Designing a minibinder against zinc carboxypeptidase A 1

A surface that mixes exposed hydrophobic side chains with charged ones poses a chemical problem: a binder has to cover the former without stranding the latter away from water. This site on zinc carboxypeptidase A 1 from Strongyloidea was such a surface, made of short strands and aspartate-bearing loops. The structures and the binding outcomes drawn from them were all computed, not measured.

Target sequence: MLLWLVCTYLSLVTASVDDARLDDNGPFKVFRVVPTTEVQLKKMIAMFETAKGDDADFWHAPSVVNNTVDVMVSPSFTEKFSNFLKEHGYPYQIAIEDLKKNVCSSS

Starting binder: DEYLDEFSKALKTIINYFKERGIDYDDEQIETMEEFINAKSKEEKIKLLKKLVPFKRNRSLFEKYYKKIIENQ

A model of the two together, with the target as the first chain:
């Protein structure tokens, strides 16, 4: 059985990554995050107040529970931001995977 | 040259998102972004990019493209 391939295949992925991160021109993404509890809301407000413009840019600031927060996240911060959301149980979606990709380009 | 086209696409995406979500935005920034999109010469686009860099909103995006376009001459 090839179940052992899962372990080896994960190792291969990290070794053969695309040249996108080598260009240091990775995608800017837009996250839509919904703080569903007061604790989640307060944590997001704290991040908004301490965020540098270089890491994340809050387009729609955190205000009340269950309201969507829109954040543009730089390529260098995407992994940390995503891990933060997962660690604290935020429901979120990536509204825009890459600002420079125009899905409506009709060439 | 390719970075100029990429930046134009990113600017269009931002403008559309702001309008769809009703996000409060700086009219002067949006106007300059639209001028960049509509500009036809490389030199005009570069001048408009230099005007965008001082804005506070979206600064990380503007600074990265400035570096790529201006420093890649």
């Amino acid at each position: 059985m090839l179940l052992w391939l899962v372990c080896t295949y994960l190792s291969l992925v990290t070794a053969s990554v695309d040249d996108a991160r080598l260009d240091d021109n990775g995608p800017f993404k837009v996250f839509r995050v919904v703080p569903t509890t007061e604790v989640q809301l307060k944590k997001m407000i704290a991040m908004f107040e301490t965020a540098k413009g270089d890491d994340a840019d809050f387009w729609h600031a955190p205000s009340v529970v269950n309201n969507t927060v829109d954040v543009m996240v730089s390529p260098s911060f995407t992994e940390k931001f995503s891990n933060f959301l997962k660690e604290h149980g935020y429901p979120y979606q990536i509204a825009i995977e890459d600002l420079k990709k125009n899905v409506c380009s009709s060439s | 040259d390719e970075y100029l086209d990429e930046f134009s696409k990113a600017l269009k995406t931002i403008i559309n998102y702001f309008k769809e979500r009703g996000i409060d935005y700086d009219d002067e920034q949006i106007e300059t972004m639209e001028e960049f999109i509509n500009a036809k010469s490389k030199e005009e686009k570069i001048k408009l990019l230099k005007k965008l860099v001082p804005f506070k909103r979206n600064r990380s995006l503007f600074e990265k493209y400035y570096k790529k376009i201006i420093e890649n001459q």

The 73-residue binder laid helix 1 along the target's W59, I96 and L99, while helix 4 and the loop before it faced the target's F28, D54, D57 and M72. A script made each set of edits on the template, meaning the best design so far, initially the starting binder.

The first design carried E6Y/T13R/Y17H/I23M, and predicted binding was greatly reduced. No reliable pose emerged. Binder Y17 had lain among target V30, W59, A95 and I96 while hydrogen-bonding to D70, and binder T13 had bonded to the target's L99 backbone. A shorter ring and a bulky cation may have suited these places poorly, though four simultaneous edits left the cause open.

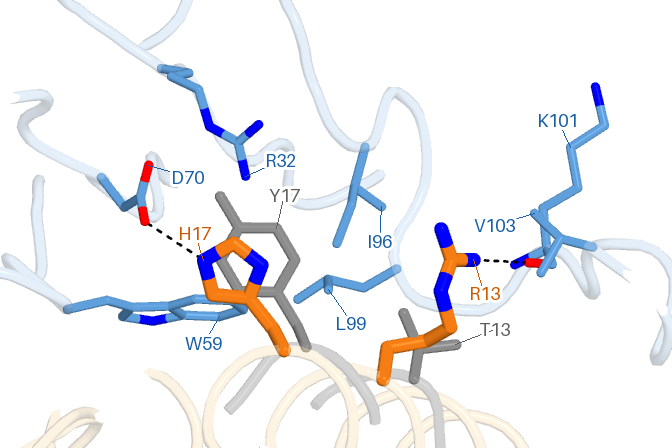
Y17H and T13R near target W59, D70, I96 and L99, with old side chains gray, new ones orange and target residues blue. Only one of the repeated predictions is pictured each time, with dashes for its possible hydrogen bonds; the description keeps to bonds found in a majority of the models.

With Y17H/S60L/Y65E, predicted binding was also sharply reduced. The complex could not be modelled with confidence. Binder S60 had hydrogen-bonded to the target's G53 backbone, which a leucine side chain cannot do, while binder Y65 had only grazed target K100. The shared Y17H was a suspect, but an unproven one.

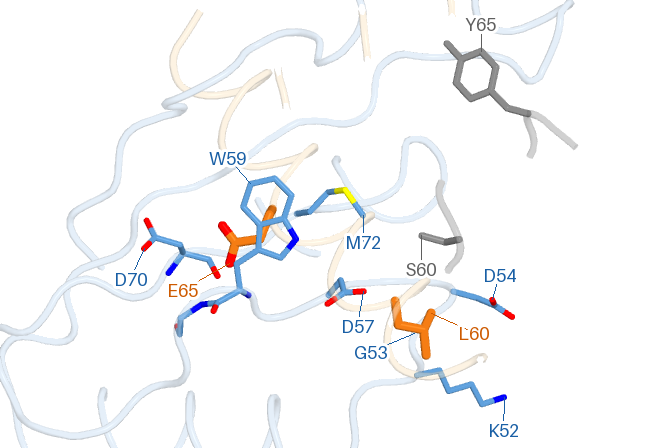
S60L and Y65E laid onto the earlier pose, near target G53, D54 and D57.

A10S/R57Q/E63K improved predicted binding and became the template. Binder E63, on helix 4, had sat beside the like-charged target D54; lysine made a salt bridge there instead, and binder S60 gained hydrogen bonds to target D57. Binder S10 still rested on target L99, and position 57 stayed peripheral. Relief of repulsion was the likeliest explanation, although the charge reversal was not tested alone.

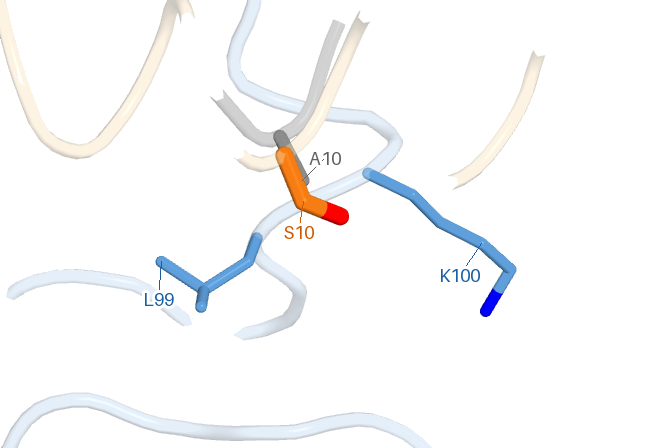
A10S beside target L99 and K100.

Next came Y17S/R59A, which greatly reduced predicted binding. No dependable pose remained. Binder R59 had bonded to target D57 through its backbone, which alanine retains, so I would suspect the serine more: it was too small to replace a ring spanning the target's W59 and I96.

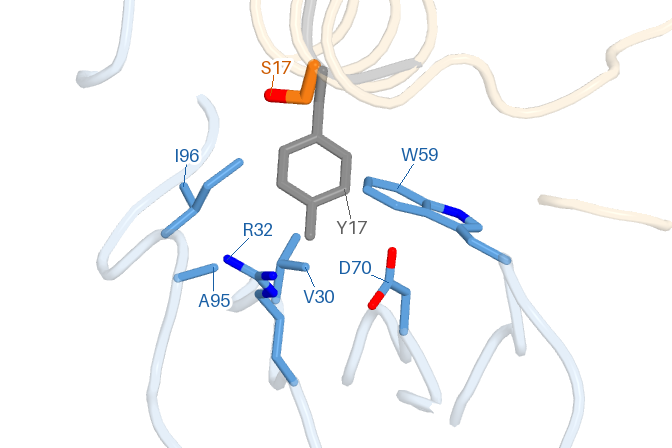
Y17S laid onto the earlier pose, among target V30, W59, D70 and I96.

Predicted binding for Y17S/Q57H/S60V/Y65E was likewise heavily reduced. The binder's placement was again uncertain. Besides losing the ring at 17, it lost the S60 hydroxyl that had bonded to target D57. The other edits affected residues with only glancing contacts.

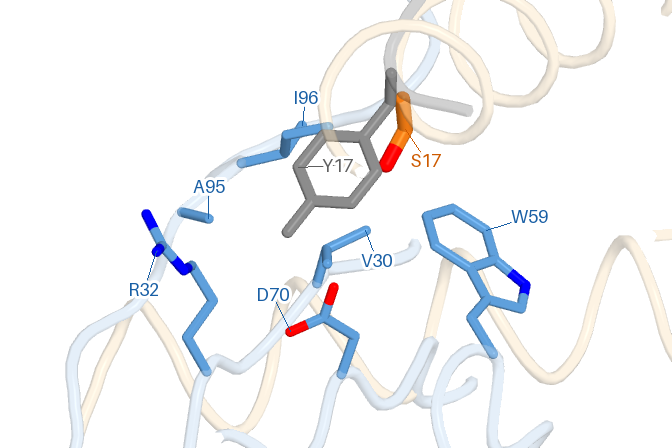
Y17S laid onto the earlier pose, facing target W59, D70, A95 and I96.

T13V/F18M/R21E, all on helix 1, plainly reduced predicted binding. Binder V13 lost threonine's contact with target I96 and its hydrogen bond to the L99 backbone, and binder M18 did not keep phenylalanine's hold on target W59. Binder E21 turned a like-charge encounter with target R32 into a salt bridge, apparently too little compensation.

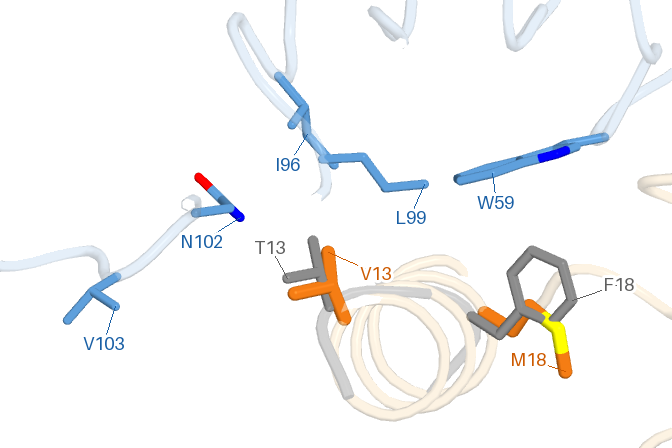
T13V and F18M near target W59, I96, L99 and N102.

After K9F/N58R/L61S, predicted binding was severely reduced. There was no trustworthy pose to inspect. Binder L61 had covered target F28, M72 and L99, a greasy patch that serine would fill poorly. The design also gave up the binder asparagine that bonded to target W59, and the lysine lying against target K100.

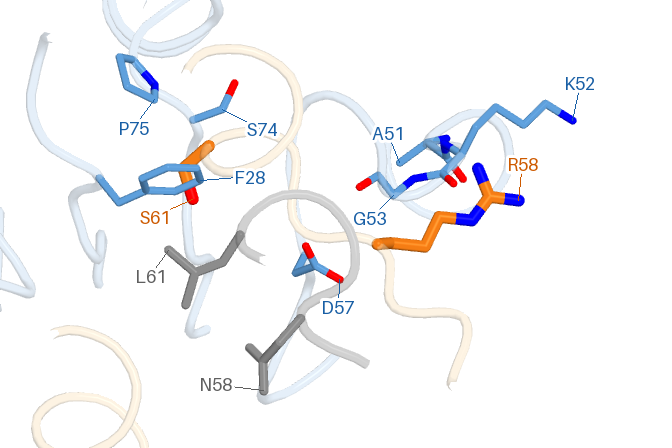
N58R and L61S laid onto the earlier pose, near target F28, G53 and D57.

The combination Y17F/I23F/K64V/K68P greatly reduced predicted binding. Its pose was unresolved. Phenylalanine kept the ring at binder position 17 but lacked the hydroxyl that reached target D70. That loss could not be singled out, since binder I23 grew bulkier beside target W59, and a proline, liable to distort helix 4, replaced a lysine bonded to target N25.

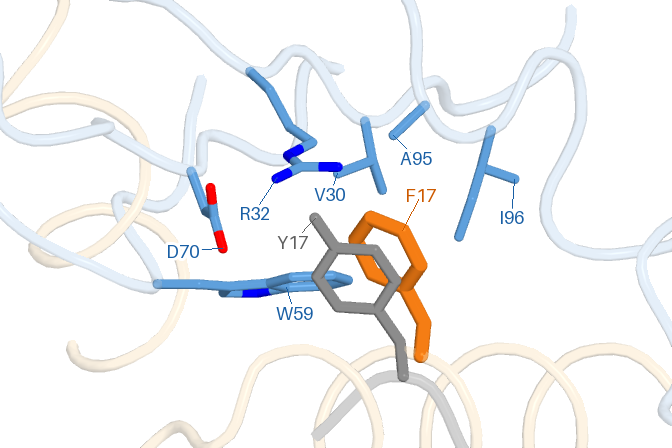
Y17F laid onto the earlier pose, near target R32, W59 and D70.

For N58R/K64A, predicted binding was clearly reduced. Binder R58 formed a salt bridge with target D57 but lost asparagine's hydrogen bond to W59, and binder R59 and S60 lost their bonds to that aspartate. Binder A64 still touched target F28. One exposed ion pair seemed a poor trade for a network of hydrogen bonds.

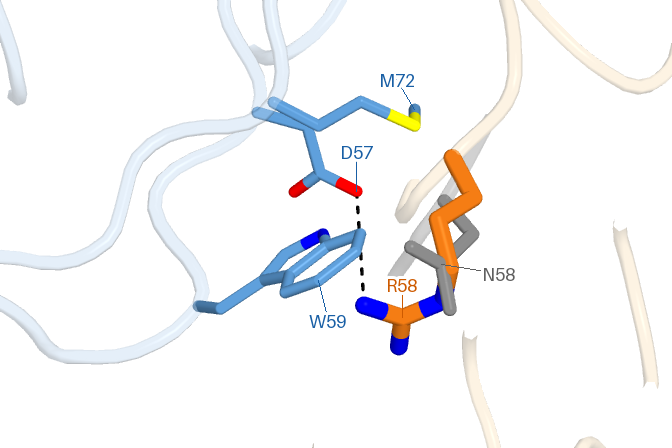
N58R beside target D57, W59 and M72.

R21E/L61F also gave plainly reduced predicted binding. Binder E21 again paired with target R32, and F61 touched the same target F28, M72 and L99 as leucine had. Although binder S10 gained a bond to the target's K100 backbone, the binder's S60 and K63 lost their links to target D57 and D54. The larger ring may have nudged helix 4 away from those aspartates.

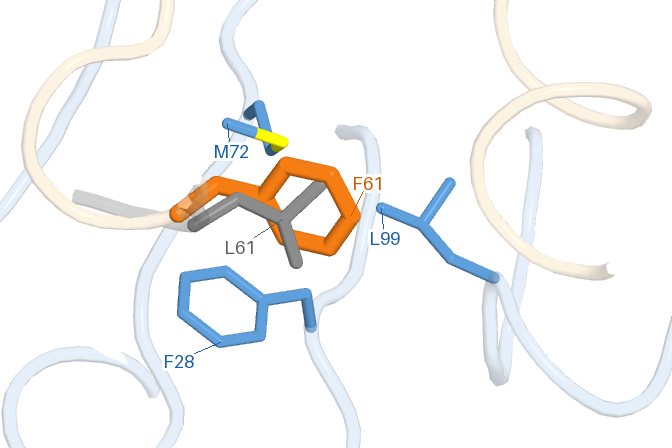
L61F against target F28, M72 and L99.

N16D/Y17Q/R21Q/N58Y left predicted binding drastically reduced. No convincing pose was found. Glutamine at binder position 17 could offer hydrogen bonds but no broad hydrophobic face, and tyrosine at 58 replaced the compact amide bonded to target W59. Either change could have upset the packing around that tryptophan.

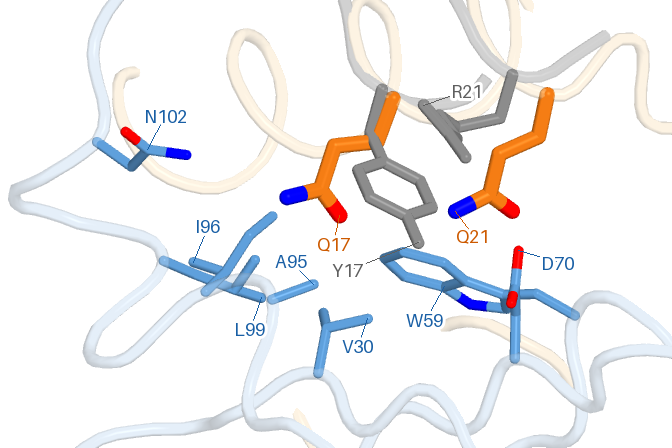
Y17Q and R21Q laid onto the earlier pose, near target V30, W59, D70 and I96.

Under L61K/K64Y, predicted binding was distinctly reduced. Binder Y64 kept contact with target F28 and added hydrogen bonds to the target backbone at D23 and G26. Binder K61 retained leucine's neighbours but brought a charge to their hydrophobic patch, plausibly the greater effect. Binder S10 also lost touch with target L99.

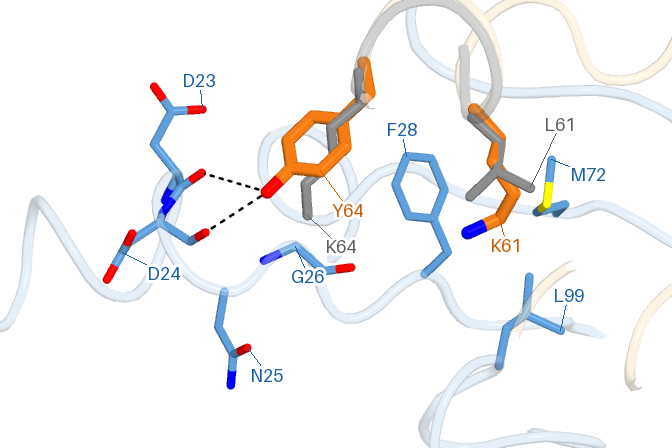
K64Y and L61K near target D23, G26, F28, M72 and L99.

T13V/S60L left predicted binding essentially unchanged, and the template stood. Binder V13 again lost its bond to the target's L99 backbone. Binder L60 gave up serine's bond to target G53 and its side-chain bond to D57, but spread across target F28, G53 through A56, and S74. The extra packing may have offset the losses; leucine here was evidently compatible with a bound pose.

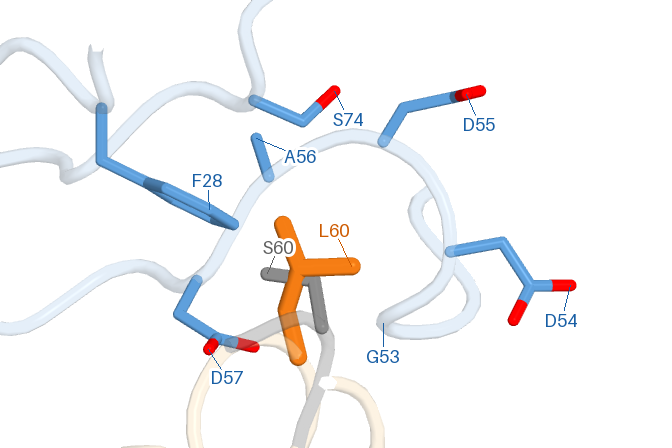
S60L among target F28, G53, D54, D55, A56, D57 and S74.

With E6M/N16D/R21E/I23V, predicted binding was greatly reduced. The model gave no secure placement. Binder E6 had lain against target K100, and binder I23 against target W59 and D70. Trimming that isoleucine and adding acids near the target's D70 side of the site might have mattered, but the contacts did not identify a cause.

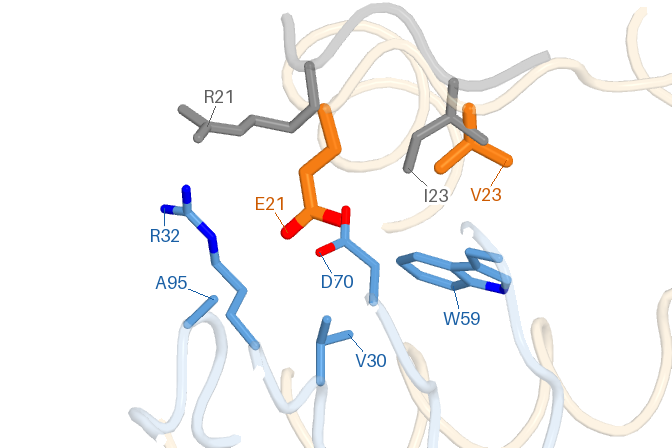
R21E and I23V laid onto the earlier pose, near target R32, W59 and D70.

The pair Q29E/K64Y improved predicted binding and was carried forward as the template. Binder position 29, on helix 2, had no lasting target contact before or after. Binder Y64 lay on target F28, offering an aromatic face where lysine had offered a flexible chain. Binder I23 gained contact with target H60, while N58 lost its backbone bond to target D57. The tyrosine was the more plausible contributor, and its reappearance pointed to L61K as the earlier liability.

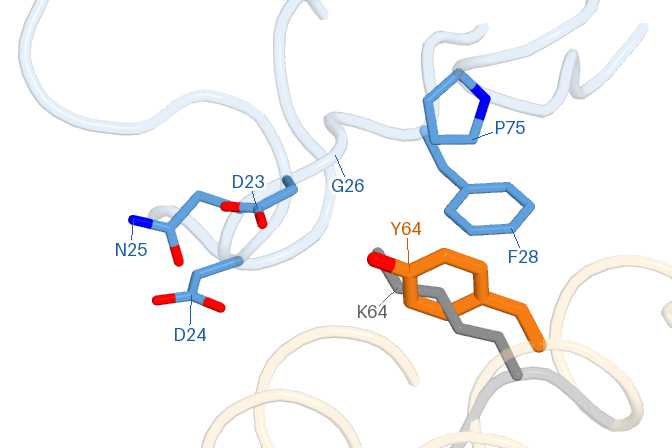
K64Y near target N25, G26 and F28.

D1S/E2K/K9L/I30V greatly improved predicted binding, giving a new template. Only binder position 9 touched the target, lying against K100 as either residue. Leucine removed a positive charge beside that lysine and could pack on its aliphatic stem. The contacts did not explain so large a gain, and the other edits may have acted through the binder's own fold.

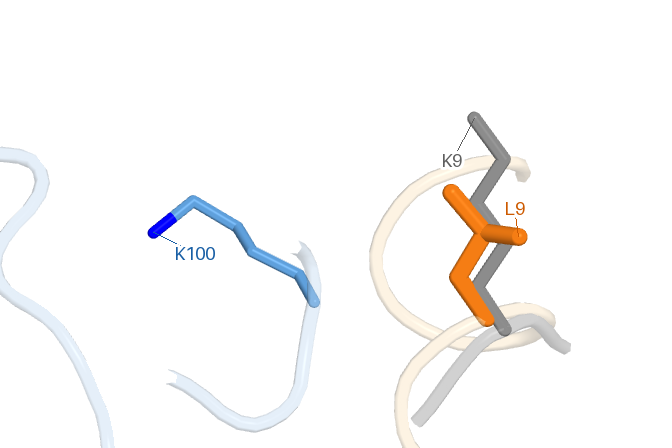
K9L beside target K100.

Predicted binding was plainly reduced by Y3I/T13L/Y17I/Q57I. Binder Y17 had reached target V30, R32, W59, D70, A95 and I96, hydrogen-bonding to R32 and D70; isoleucine touched only W59. Binder L13 kept its packing but lost the bond to the target's L99 backbone, and the other edited positions were marginal. A pose survived without the tyrosine, perhaps helped by the improved template or by isoleucine's hydrophobicity.

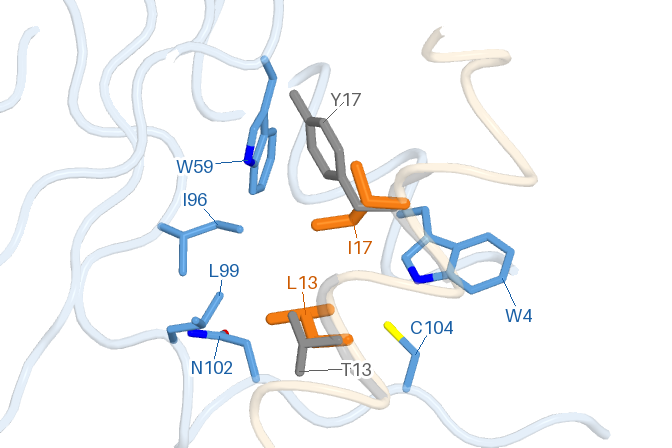
Y17I and T13L near target W59, I96, L99 and N102, with the old binder laid onto the new pose.

Q57Y/N58D, in the loop before helix 4, sharply reduced predicted binding. The pose became unreliable. Binder Q57 had merely brushed the target, whereas N58 had bonded to target W59 and packed on M72. Aspartate kept asparagine's shape but would put a negative charge near target D57, a likely cost, though the added tyrosine may also have interfered.

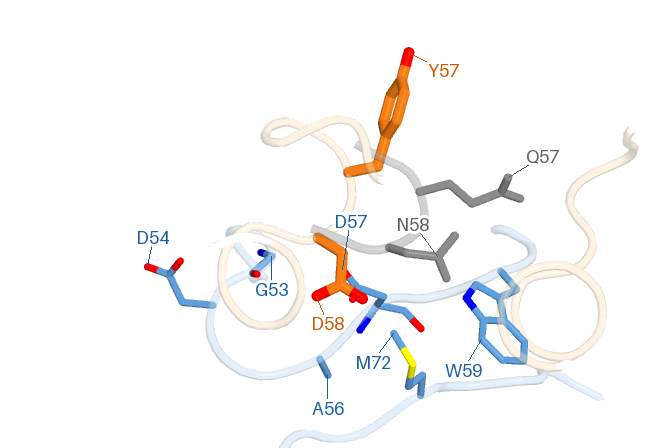
Q57Y and N58D laid onto the earlier pose, near target D54, D57, W59 and M72.

For T13G/I23S/D24N/S60K, predicted binding was greatly reduced. The binder shifted on the target. Its G13 lost threonine's contacts, and S23 only skimmed target W59 and H60. Binder K60 found a salt bridge with target D55 and binder N24 a backbone bond to target W59, but binder N58 let go of target W59 and M72. The new polar contacts apparently could not replace the original fit.

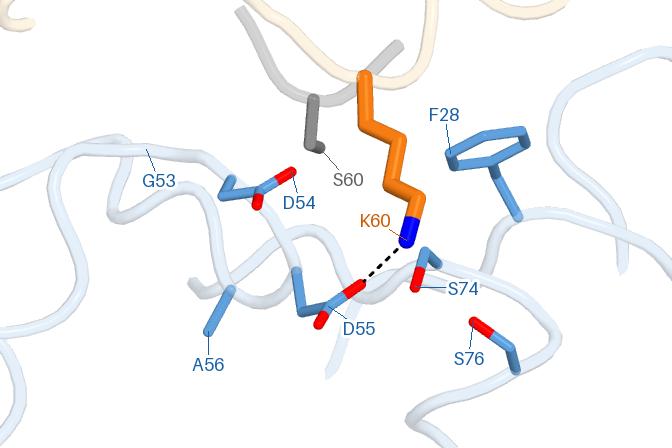
S60K near target D54, D55 and S74.

The best design overall was the template produced by D1S/E2K/K9L/I30V, which also carried A10S/R57Q/E63K and Q29E/K64Y. Its modelled interface was confident, and its predicted binding was greatly improved over the start.

Final binder: SKYLDEFSLSLKTIINYFKERGIDYDDEEVETMEEFINAKSKEEKIKLLKKLVPFKQNRSLFKYYYKKIIENQ

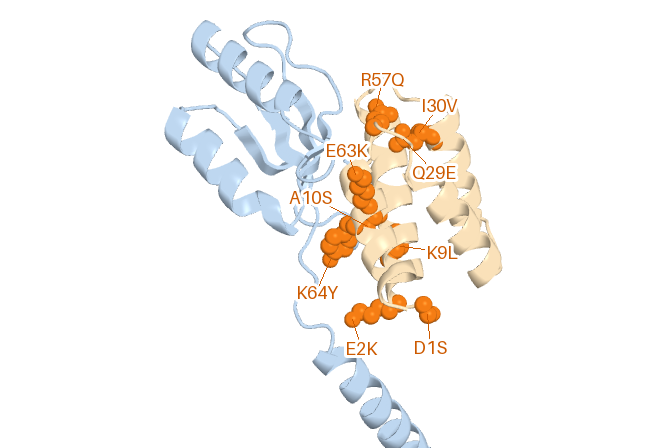
The whole final complex, with the target pale blue, the binder pale orange and side chains that differ from the start as orange spheres.

The predictions favored a hydrophobic centre with well-placed polar groups, although no edit was tested alone. On binder helix 1, that meant tyrosine at 17, covering the target's V30, W59 and I96 while bonding to R32 and D70; every design replacing it fared worse. Binder I14, F18 and I23 completed the cover of target W59, T13 bonded to the target's L99 backbone, and leucine at 9 accompanied the largest gain. Around helix 4, the predictions favored a compact, neutral N58 at target W59, leucine at 61 on target F28 and M72, lysine at 63 opposite target D54, and tyrosine at 64 on target F28 and bonded to N25. Binder position 60 accepted serine for hydrogen bonds or leucine for packing.

They disfavored designs that shrank the central side chains, changed the size or polarity of binder L61, or set acids beside the target's aspartates. New salt bridges from binder positions 21, 58 and 60 never rescued a design that lost established packing or hydrogen bonds.